# Fitting a minibinder to a MarR family regulator

The surface this binder covers is mostly helical, with hydrophobic side chains set among polar groups and stretches of loop. It belongs to a MarR family transcriptional regulator from Alphaproteobacteria. Every structure and binding verdict here comes from computation, not experiment.

Target: MHMLGRLRAKHFYTPVMADRAMDVMLSLFVGELQSSPVSDTALAVGNMLSPEEATAVIDRLVQAGLVAVSGEEPERRTVGLTPLGSARMRSYVSDYPDV

Starting binder, 81 residues: SRRERRLRRRLRRLYRALERGEITQQQLLDAVIAILERIARIPDEEAREASLDVVGDFLIGFIRNPRKLAVQVYRQNLRNN

Modelled complex:
């Protein structure tokens, strides 16, 4: 029920922002599975986030220990799942029924 | 408009290529970024905004189903490993 815990965090002012963090995690999981690093610019565009919003989501995920960032320049960084983040995404995807 | 219809067809082909495993998510998003850069250079504001709306509609559809894509890719990896 990990992702329901994220949705319960919708008591953060707007459920859309909670869904955005989950969508970012899903994007990173796909990138991991495809062995294709994901840039912070691609994450922002693919999730329809401004650069500022994408940074905020990524920072929260880093603080939670789920995501790590490579590089120091904005828009030149790649983002990846930590071992904890990867394990949580595998559990989430494995627990959901076929869609 | 002809520009909008062509753009919709191109985005649809990119998404289907991603679904078939012919391109990666990063490759698709790099193509979208390049499209956005070209749109930013359209001088006519109405044409530019219409083209942005097409990309926006595509991205909304893309992010609406990120779980489905992740499940598909995950299951493919399980079969191959």
């Amino acid at each position: 029920m990990h992702m329901l815990g994220r949705l319960r965090a919708k008591h953060f002012y707007t459920p859309v922002m909670a869904d955005r963090a989950m969508d970012v995690m899903l994007s990173l999981f796909v990138g991991e599975l495809q062995s294709s690093p994901v840039s912070d610019t691609a994450l922002a565009v693919g999730n329809m986030l401004s650069p500022e919003e994408a940074t905020a989501v990524i920072d929260r995920l880093v603080q939670a220990g789920l995501v790590a960032v490579s590089g120091e320049e904005p828009e030149r960084r790649t983002v990846g799942l930590t071992p904890l983040g990867s394990a949580r995404m595998r559990s989430y995807v494995s627990d959901y029924p076929d869609v | 408009s002809r520009r909008e219809r062509r753009l919709r067809r191109r985005l649809r082909r990119l998404y289907r290529a991603l679904e078939r495993g012919e391109i990666t998510q990063q490759q698709l998003l790099d193509a979208v970024i390049a499209i956005l850069e070209r749109i930013a250079r359209i001088p006519d504001e109405e044409a530019r905004e219409a083209s942005l709306d097409v990309v926006g509609d595509f991205l909304i559809g893309f992010i609406r189903n990120p779980r489905k894509l992740a499940v598909q890719v995950y299951r493919q990896n399980l079969r191959n490993n």

Each step makes one or more swaps in the binder and compares the result with the reference, the best design so far.

## Helix 3 and the target's tyrosines

Problem: Is R67I harmful or helpful?

Solution: Helpful, the prediction says. On binder helix 3, R67 lies against target Y92 and Y96. Isoleucine keeps both and adds target L26, so a branched hydrocarbon may fit this patch well in the present setting. This design becomes the reference.

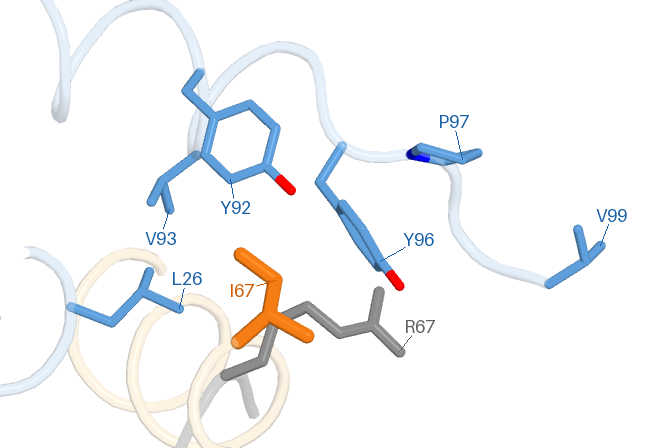
R67I beside target L26, Y92 and Y96, with the old side chain gray, the new one orange and target residues blue. Dashes in these pictures mark polar contacts in a single prediction; the description keeps to bonds found in a majority of the models.

Problem: Does the binder bind the target better with I60F/F62P/L69V?

Solution: No, it is predicted to bind far worse. On helix 3, F60 keeps target M48 but loses H11, P62 gives up a faint touch on target G46, and V69 still meets target V30. Proline may disturb the helix, though no swap is tested alone.

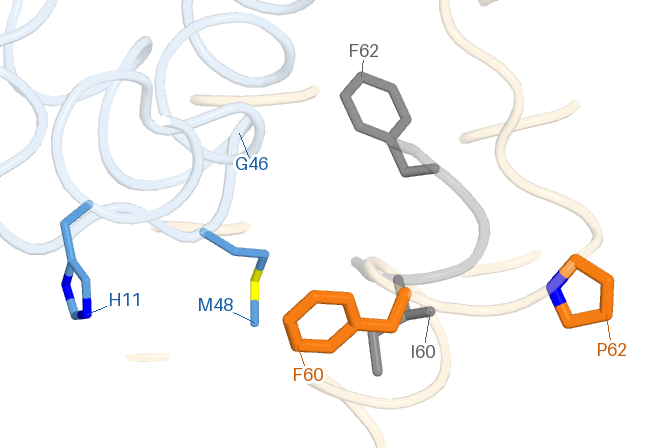
I60F and F62P with target H11, G46 and M48.

Problem: Suppose I67Q were present. Would this become a poorer binder?

Solution: Yes, a poorer one in the model. Glutamine stays against target Y92 and Y96 and hydrogen-bonds to Y92, but loses L26. Elsewhere, binder I60 leaves target M48. In this reference, the new bond apparently does not repay the lost packing.

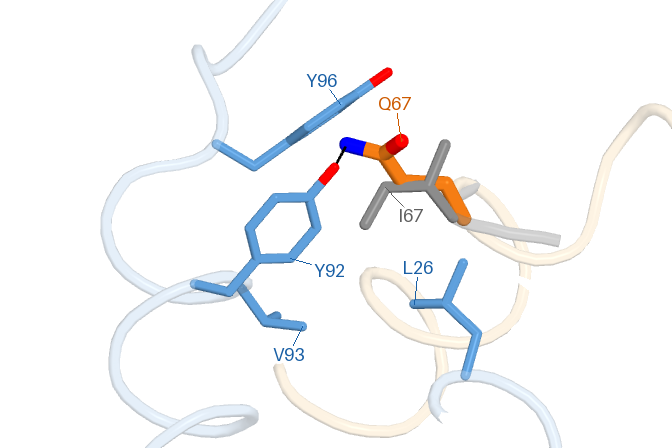
I67Q with target L26, Y92 and Y96.

Problem: Hypothetically, would I67P make binding worse or better?

Solution: Far worse, by prediction. Isoleucine rests on target L26, Y92 and Y96, whereas the proline variant cannot be placed reliably. It would put a proline directly after binder P66, which might strain the helix. The reference keeps I67.

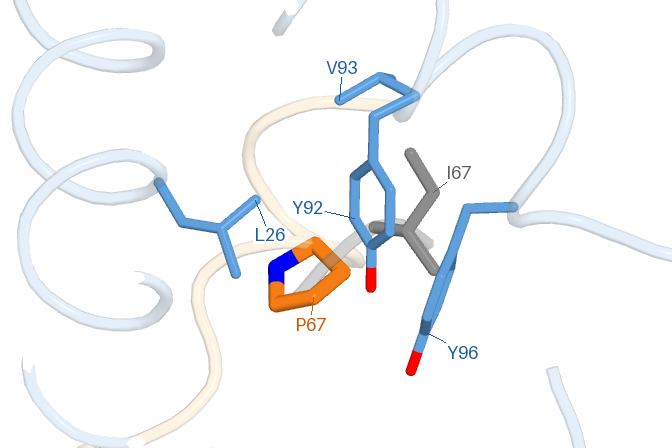
I67P with target L26, Y92 and Y96.

## Along helix 3

Problem: Is L52F harmful or helpful?

Solution: Neither, as modelled. Binder L52 touches target M3 and L7, while phenylalanine touches M3 and R6. Trading one neighbor for another seems to bring no net gain, and the reference stands.

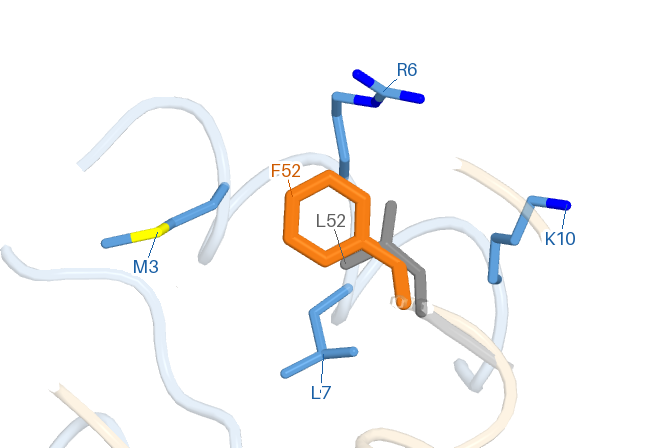
L52F with target M3, R6 and L7.

Problem: Does the binder bind better with L52F/P66M/I67R?

Solution: Yes, better binding is predicted. F52 now reaches target M3, R6 and L7. M66 keeps target L26 but drops D23, and the restored R67 trades L26 for a hydrogen bond to target Y92.

L52F alone was neutral and isoleucine earlier beat arginine, so relief from proline in helix 3 is a plausible cause, though P66M is never isolated. All three swaps enter the reference.

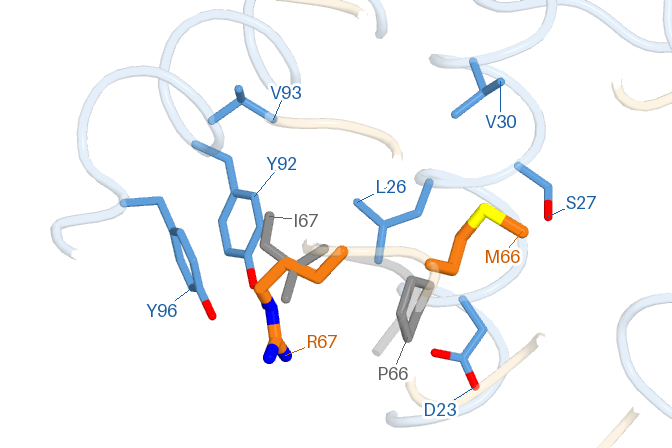
P66M and I67R with target D23, L26, Y92 and Y96.

Problem: Suppose the binder carried D57F. Would it bind more poorly?

Solution: No, it is expected to do about as well as before. Binder D57 hydrogen-bonds to target H11, and phenylalanine leans on that histidine instead. Either kind of contact seems acceptable, and D57 stays.

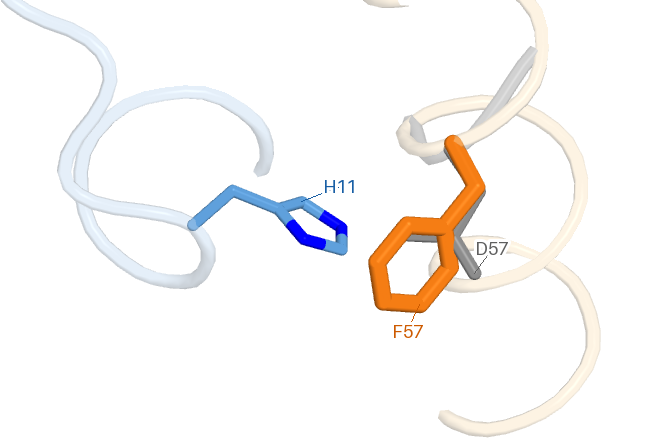
D57F with target H11.

Problem: Would L59G/F62Q/I63L make binding worse or better?

Solution: Far worse, according to the model. G59 scarcely reaches target M48, which leucine covered, and Q62 loses phenylalanine's contact with target G46. L63 retains target N47 and M48 but not Y13. Stripping hydrophobic cover and putting flexible glycine in a helix could both hurt, but their shares are unknown.

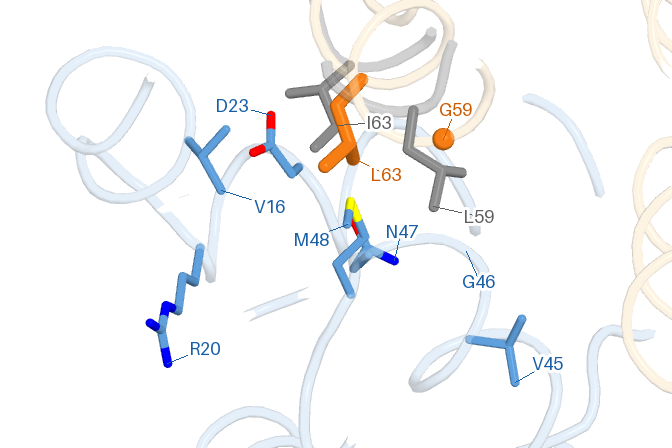
L59G and I63L with target G46, N47 and M48.

## Helix 2 and the neighboring face of helix 3

Problem: Is A40D harmful or helpful?

Solution: Neither, by prediction. On helix 2, A40 only grazes target M3, and aspartate makes fuller contact. A carboxylate has little to offer methionine, which may explain the indifference. The reference keeps alanine.

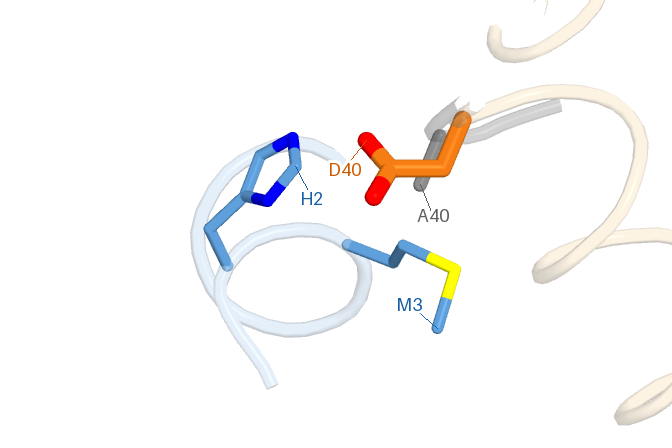
A40D with target H2 and M3.

Problem: Does the binder bind better with L29I/F62L/Q72E?

Solution: No, predicted binding is about the same. On helix 2, I29 keeps target A42 and G46 and adds V45. On helix 3, L62 makes weaker contact with target G46, and position 72 has no lasting partner before or after. Small effects could cancel, and none of these swaps is kept.

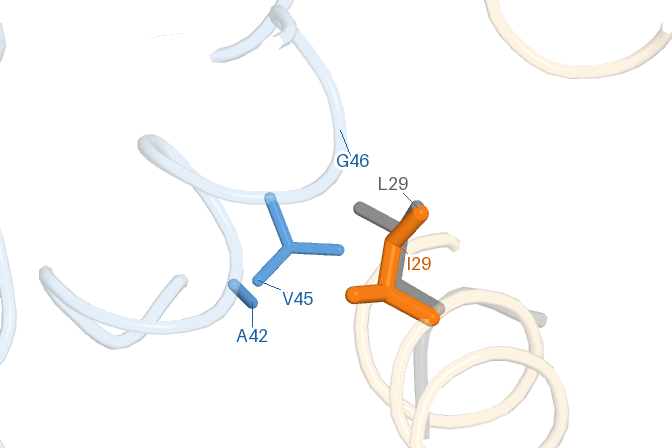
L29I with target A42, V45 and G46.

Problem: Suppose R67L were present. Would this become a poorer binder?

Solution: No, it is modelled as about equally good. Leucine gives up target Y92, hydrogen bond included, but keeps Y96 and gains L26. That bond appears dispensable, although R67 remains in the reference.

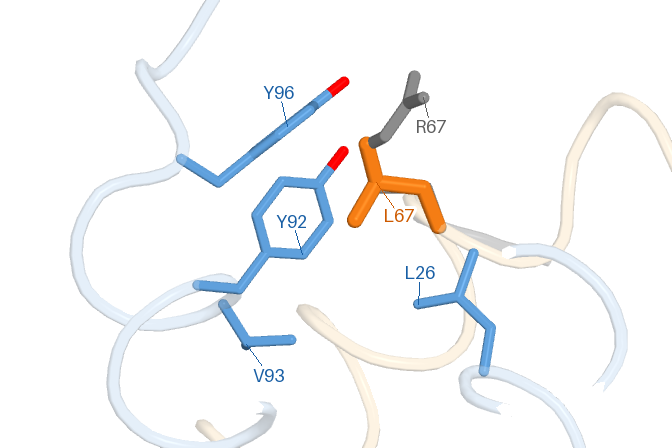
R67L with target L26, Y92 and Y96.

Problem: Hypothetically, would I60Q make binding worse or better?

Solution: Neither, in the prediction. Binder I60 touches target H11 and M48, while glutamine holds only M48. The salt bridge from binder E49 to target K10 also goes. These contacts seem individually expendable, and the reference is unchanged.

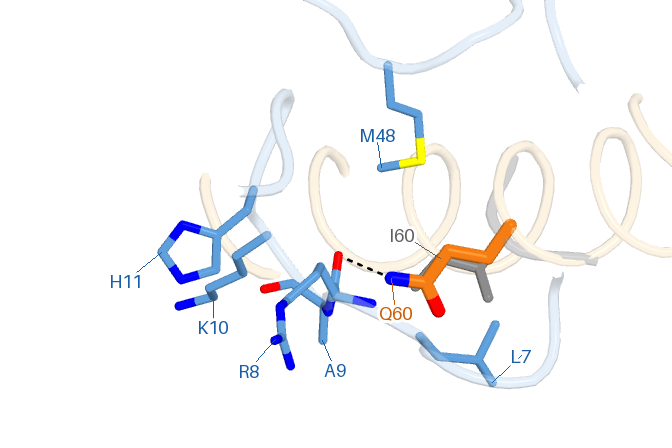
I60Q with target K10, H11 and M48.

Problem: Is L36I harmful or helpful?

Solution: Neither, as computed. On helix 2, leucine rests against target M3, whereas isoleucine leaves it and just brushes target V45. The M3 contact probably contributes little. L36 stays.

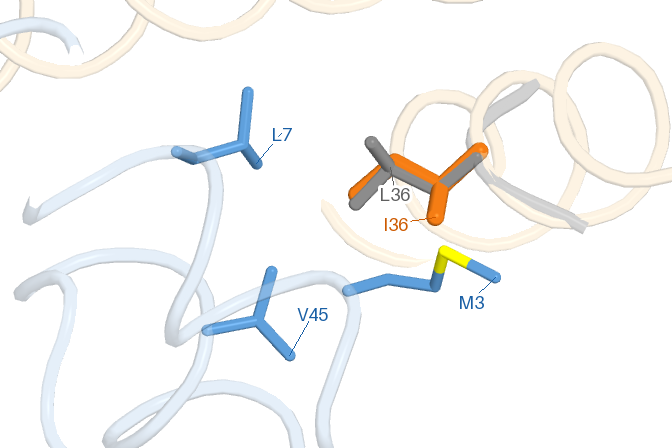
L36I with target M3, L7 and V45.

Problem: Does the binder bind better with R67Q?

Solution: No, the model rates it about the same. Like arginine, glutamine lies against target Y92 and Y96 and hydrogen-bonds to Y92, so the positive charge seems unnecessary. Glutamine's earlier loss was against isoleucine, in a binder with P66. The reference keeps R67.

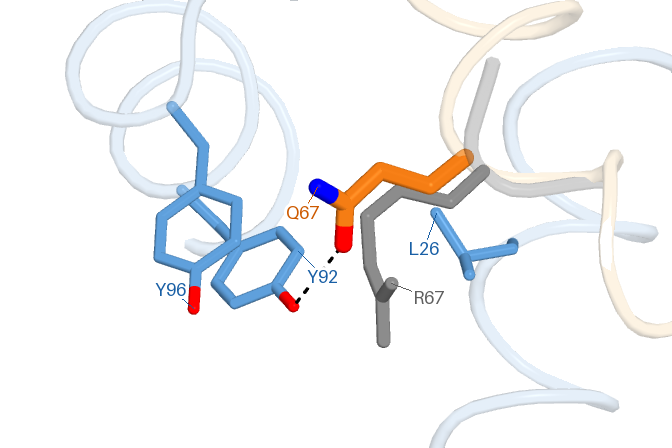
R67Q with target L26, Y92 and Y96.

Problem: Suppose L29K/L36M/M66I were present. Would this become a poorer binder?

Solution: Yes, a far poorer one by prediction. K29 still meets target A42 and G46, M36 shifts from target M3 to L4, and I66 adds target D23 and S27 to L26. The contacts alone do not explain the fall. Burying lysine's charge against small, uncharged residues is one possibility, untested by itself.

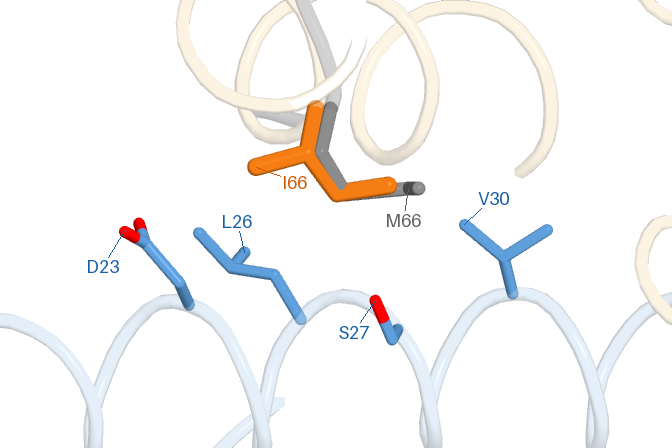
M66I with target D23, L26 and S27.

## Helix 3 from position 56 to 73

Problem: Hypothetically, would V73F make binding worse or better?

Solution: Better, the model predicts. Binder V73 touches only target L33, while phenylalanine spans V30, L33 and Q34. Binder M66 also gains target S27 and V30, though binder T24 loses its hydrogen bond to target S36. The broad ring probably covers hydrophobic surface that valine cannot reach. F73 joins the reference.

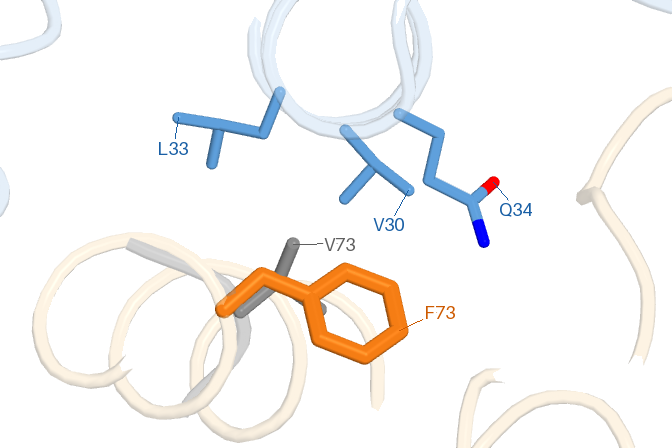
V73F with target V30, L33 and Q34.

Problem: Is R67P harmful or helpful?

Solution: Neither, in this prediction. Proline keeps target L26 and Y96 and loses Y92. The same residue fared far worse earlier, when it followed binder P66. It now follows M66, so adjacent prolines may have been the trouble, although positions 52 and 73 also differ. R67 stays.

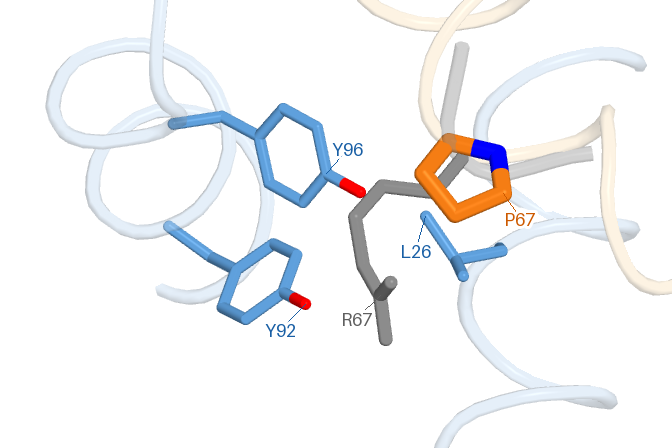
R67P with target L26, Y92 and Y96.

Problem: Does the binder bind better with L18K/G56E/F73H?

Solution: No, it is expected to bind far worse. On helix 1, K18 only skims the target near Q34, much as leucine did. Where G56 made slight contact, glutamate presses against target L7, K10, H11 and M48 and hydrogen-bonds to H11. H73 keeps target L33 but loses V30 and Q34. Crowding at 56 and lost cover at 73 are both plausible costs, and this step cannot separate them.

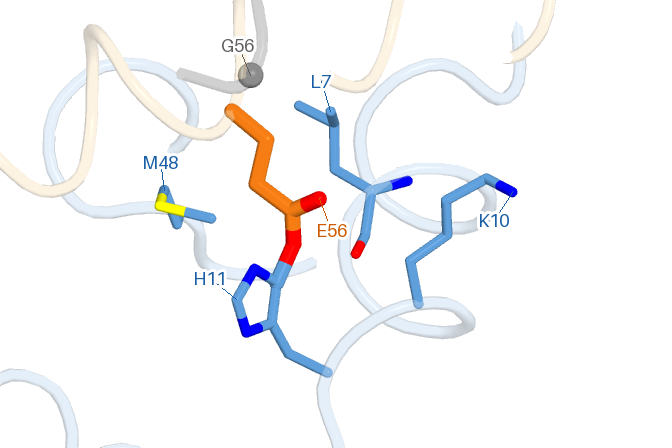
G56E with target L7, K10, H11 and M48.

Problem: Suppose A70G were present. Would this become a poorer binder?

Solution: No, its predicted binding is about as good as before. Binder A70 lightly touches target L26, F29, V30, L33 and V93, and glycine keeps faint contact with F29, V30 and L33. The methyl group seems to add little, and the reference retains it.

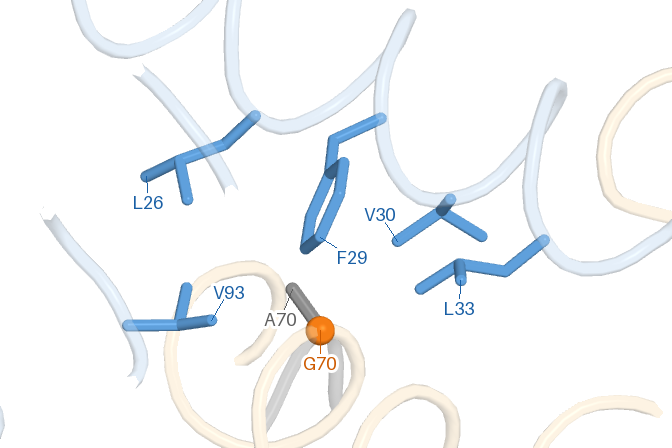
A70G with target L26, F29, V30, L33 and V93.

## The whole interface

The best design carries L52F/P66M/V73F, with position 67 back at arginine. It is predicted to bind far better than the starting binder, and its interface is modelled with confidence.

Final binder: SRRERRLRRRLRRLYRALERGEITQQQLLDAVIAILERIARIPDEEAREASFDVVGDFLIGFIRNMRKLAVQFYRQNLRNN

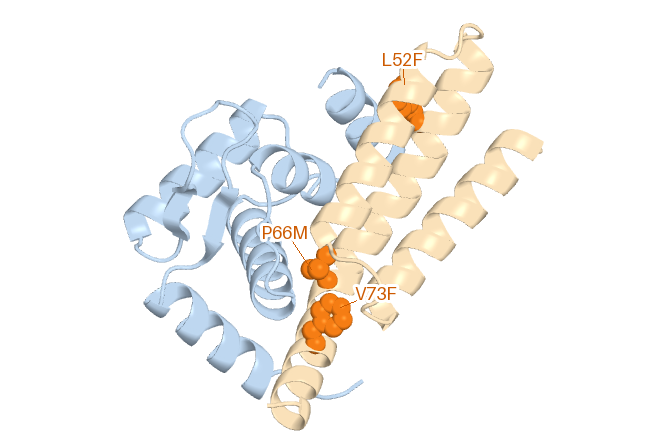
The final complex, with the target pale blue, the binder pale orange and side chains that differ from the start as orange spheres.

The predictions favor broad hydrophobic cover from helix 3. The clearest case is phenylalanine at binder position 73, over target V30, L33 and Q34. Methionine at 66 lies along target L26, S27 and V30, and arrived as part of a winning combination. Binder V71 and Y74, never varied, cover target V93.

The models also favor keeping binder L59, F62 and I63 against target G46 to M48, and an aliphatic residue at 29 against target A42 and G46, though this evidence comes from combined swaps. Untested polar contacts border these patches: binder Q25 with target S27, Q26 with target S39, and R75 with target D98.

Binder position 67 depends on its setting. Isoleucine is preferred alongside P66, while arginine, leucine, glutamine and proline do about equally well in designs with M66. Positions 36, 40, 52, 57, 60 and 70 each tolerate the single swap tried.

The predictions argue against consecutive prolines at 66 and 67. Less firmly, because each came with other swaps, they warn against proline at 62, glycine at 59, lysine at 29, glutamate at 56 and histidine at 73.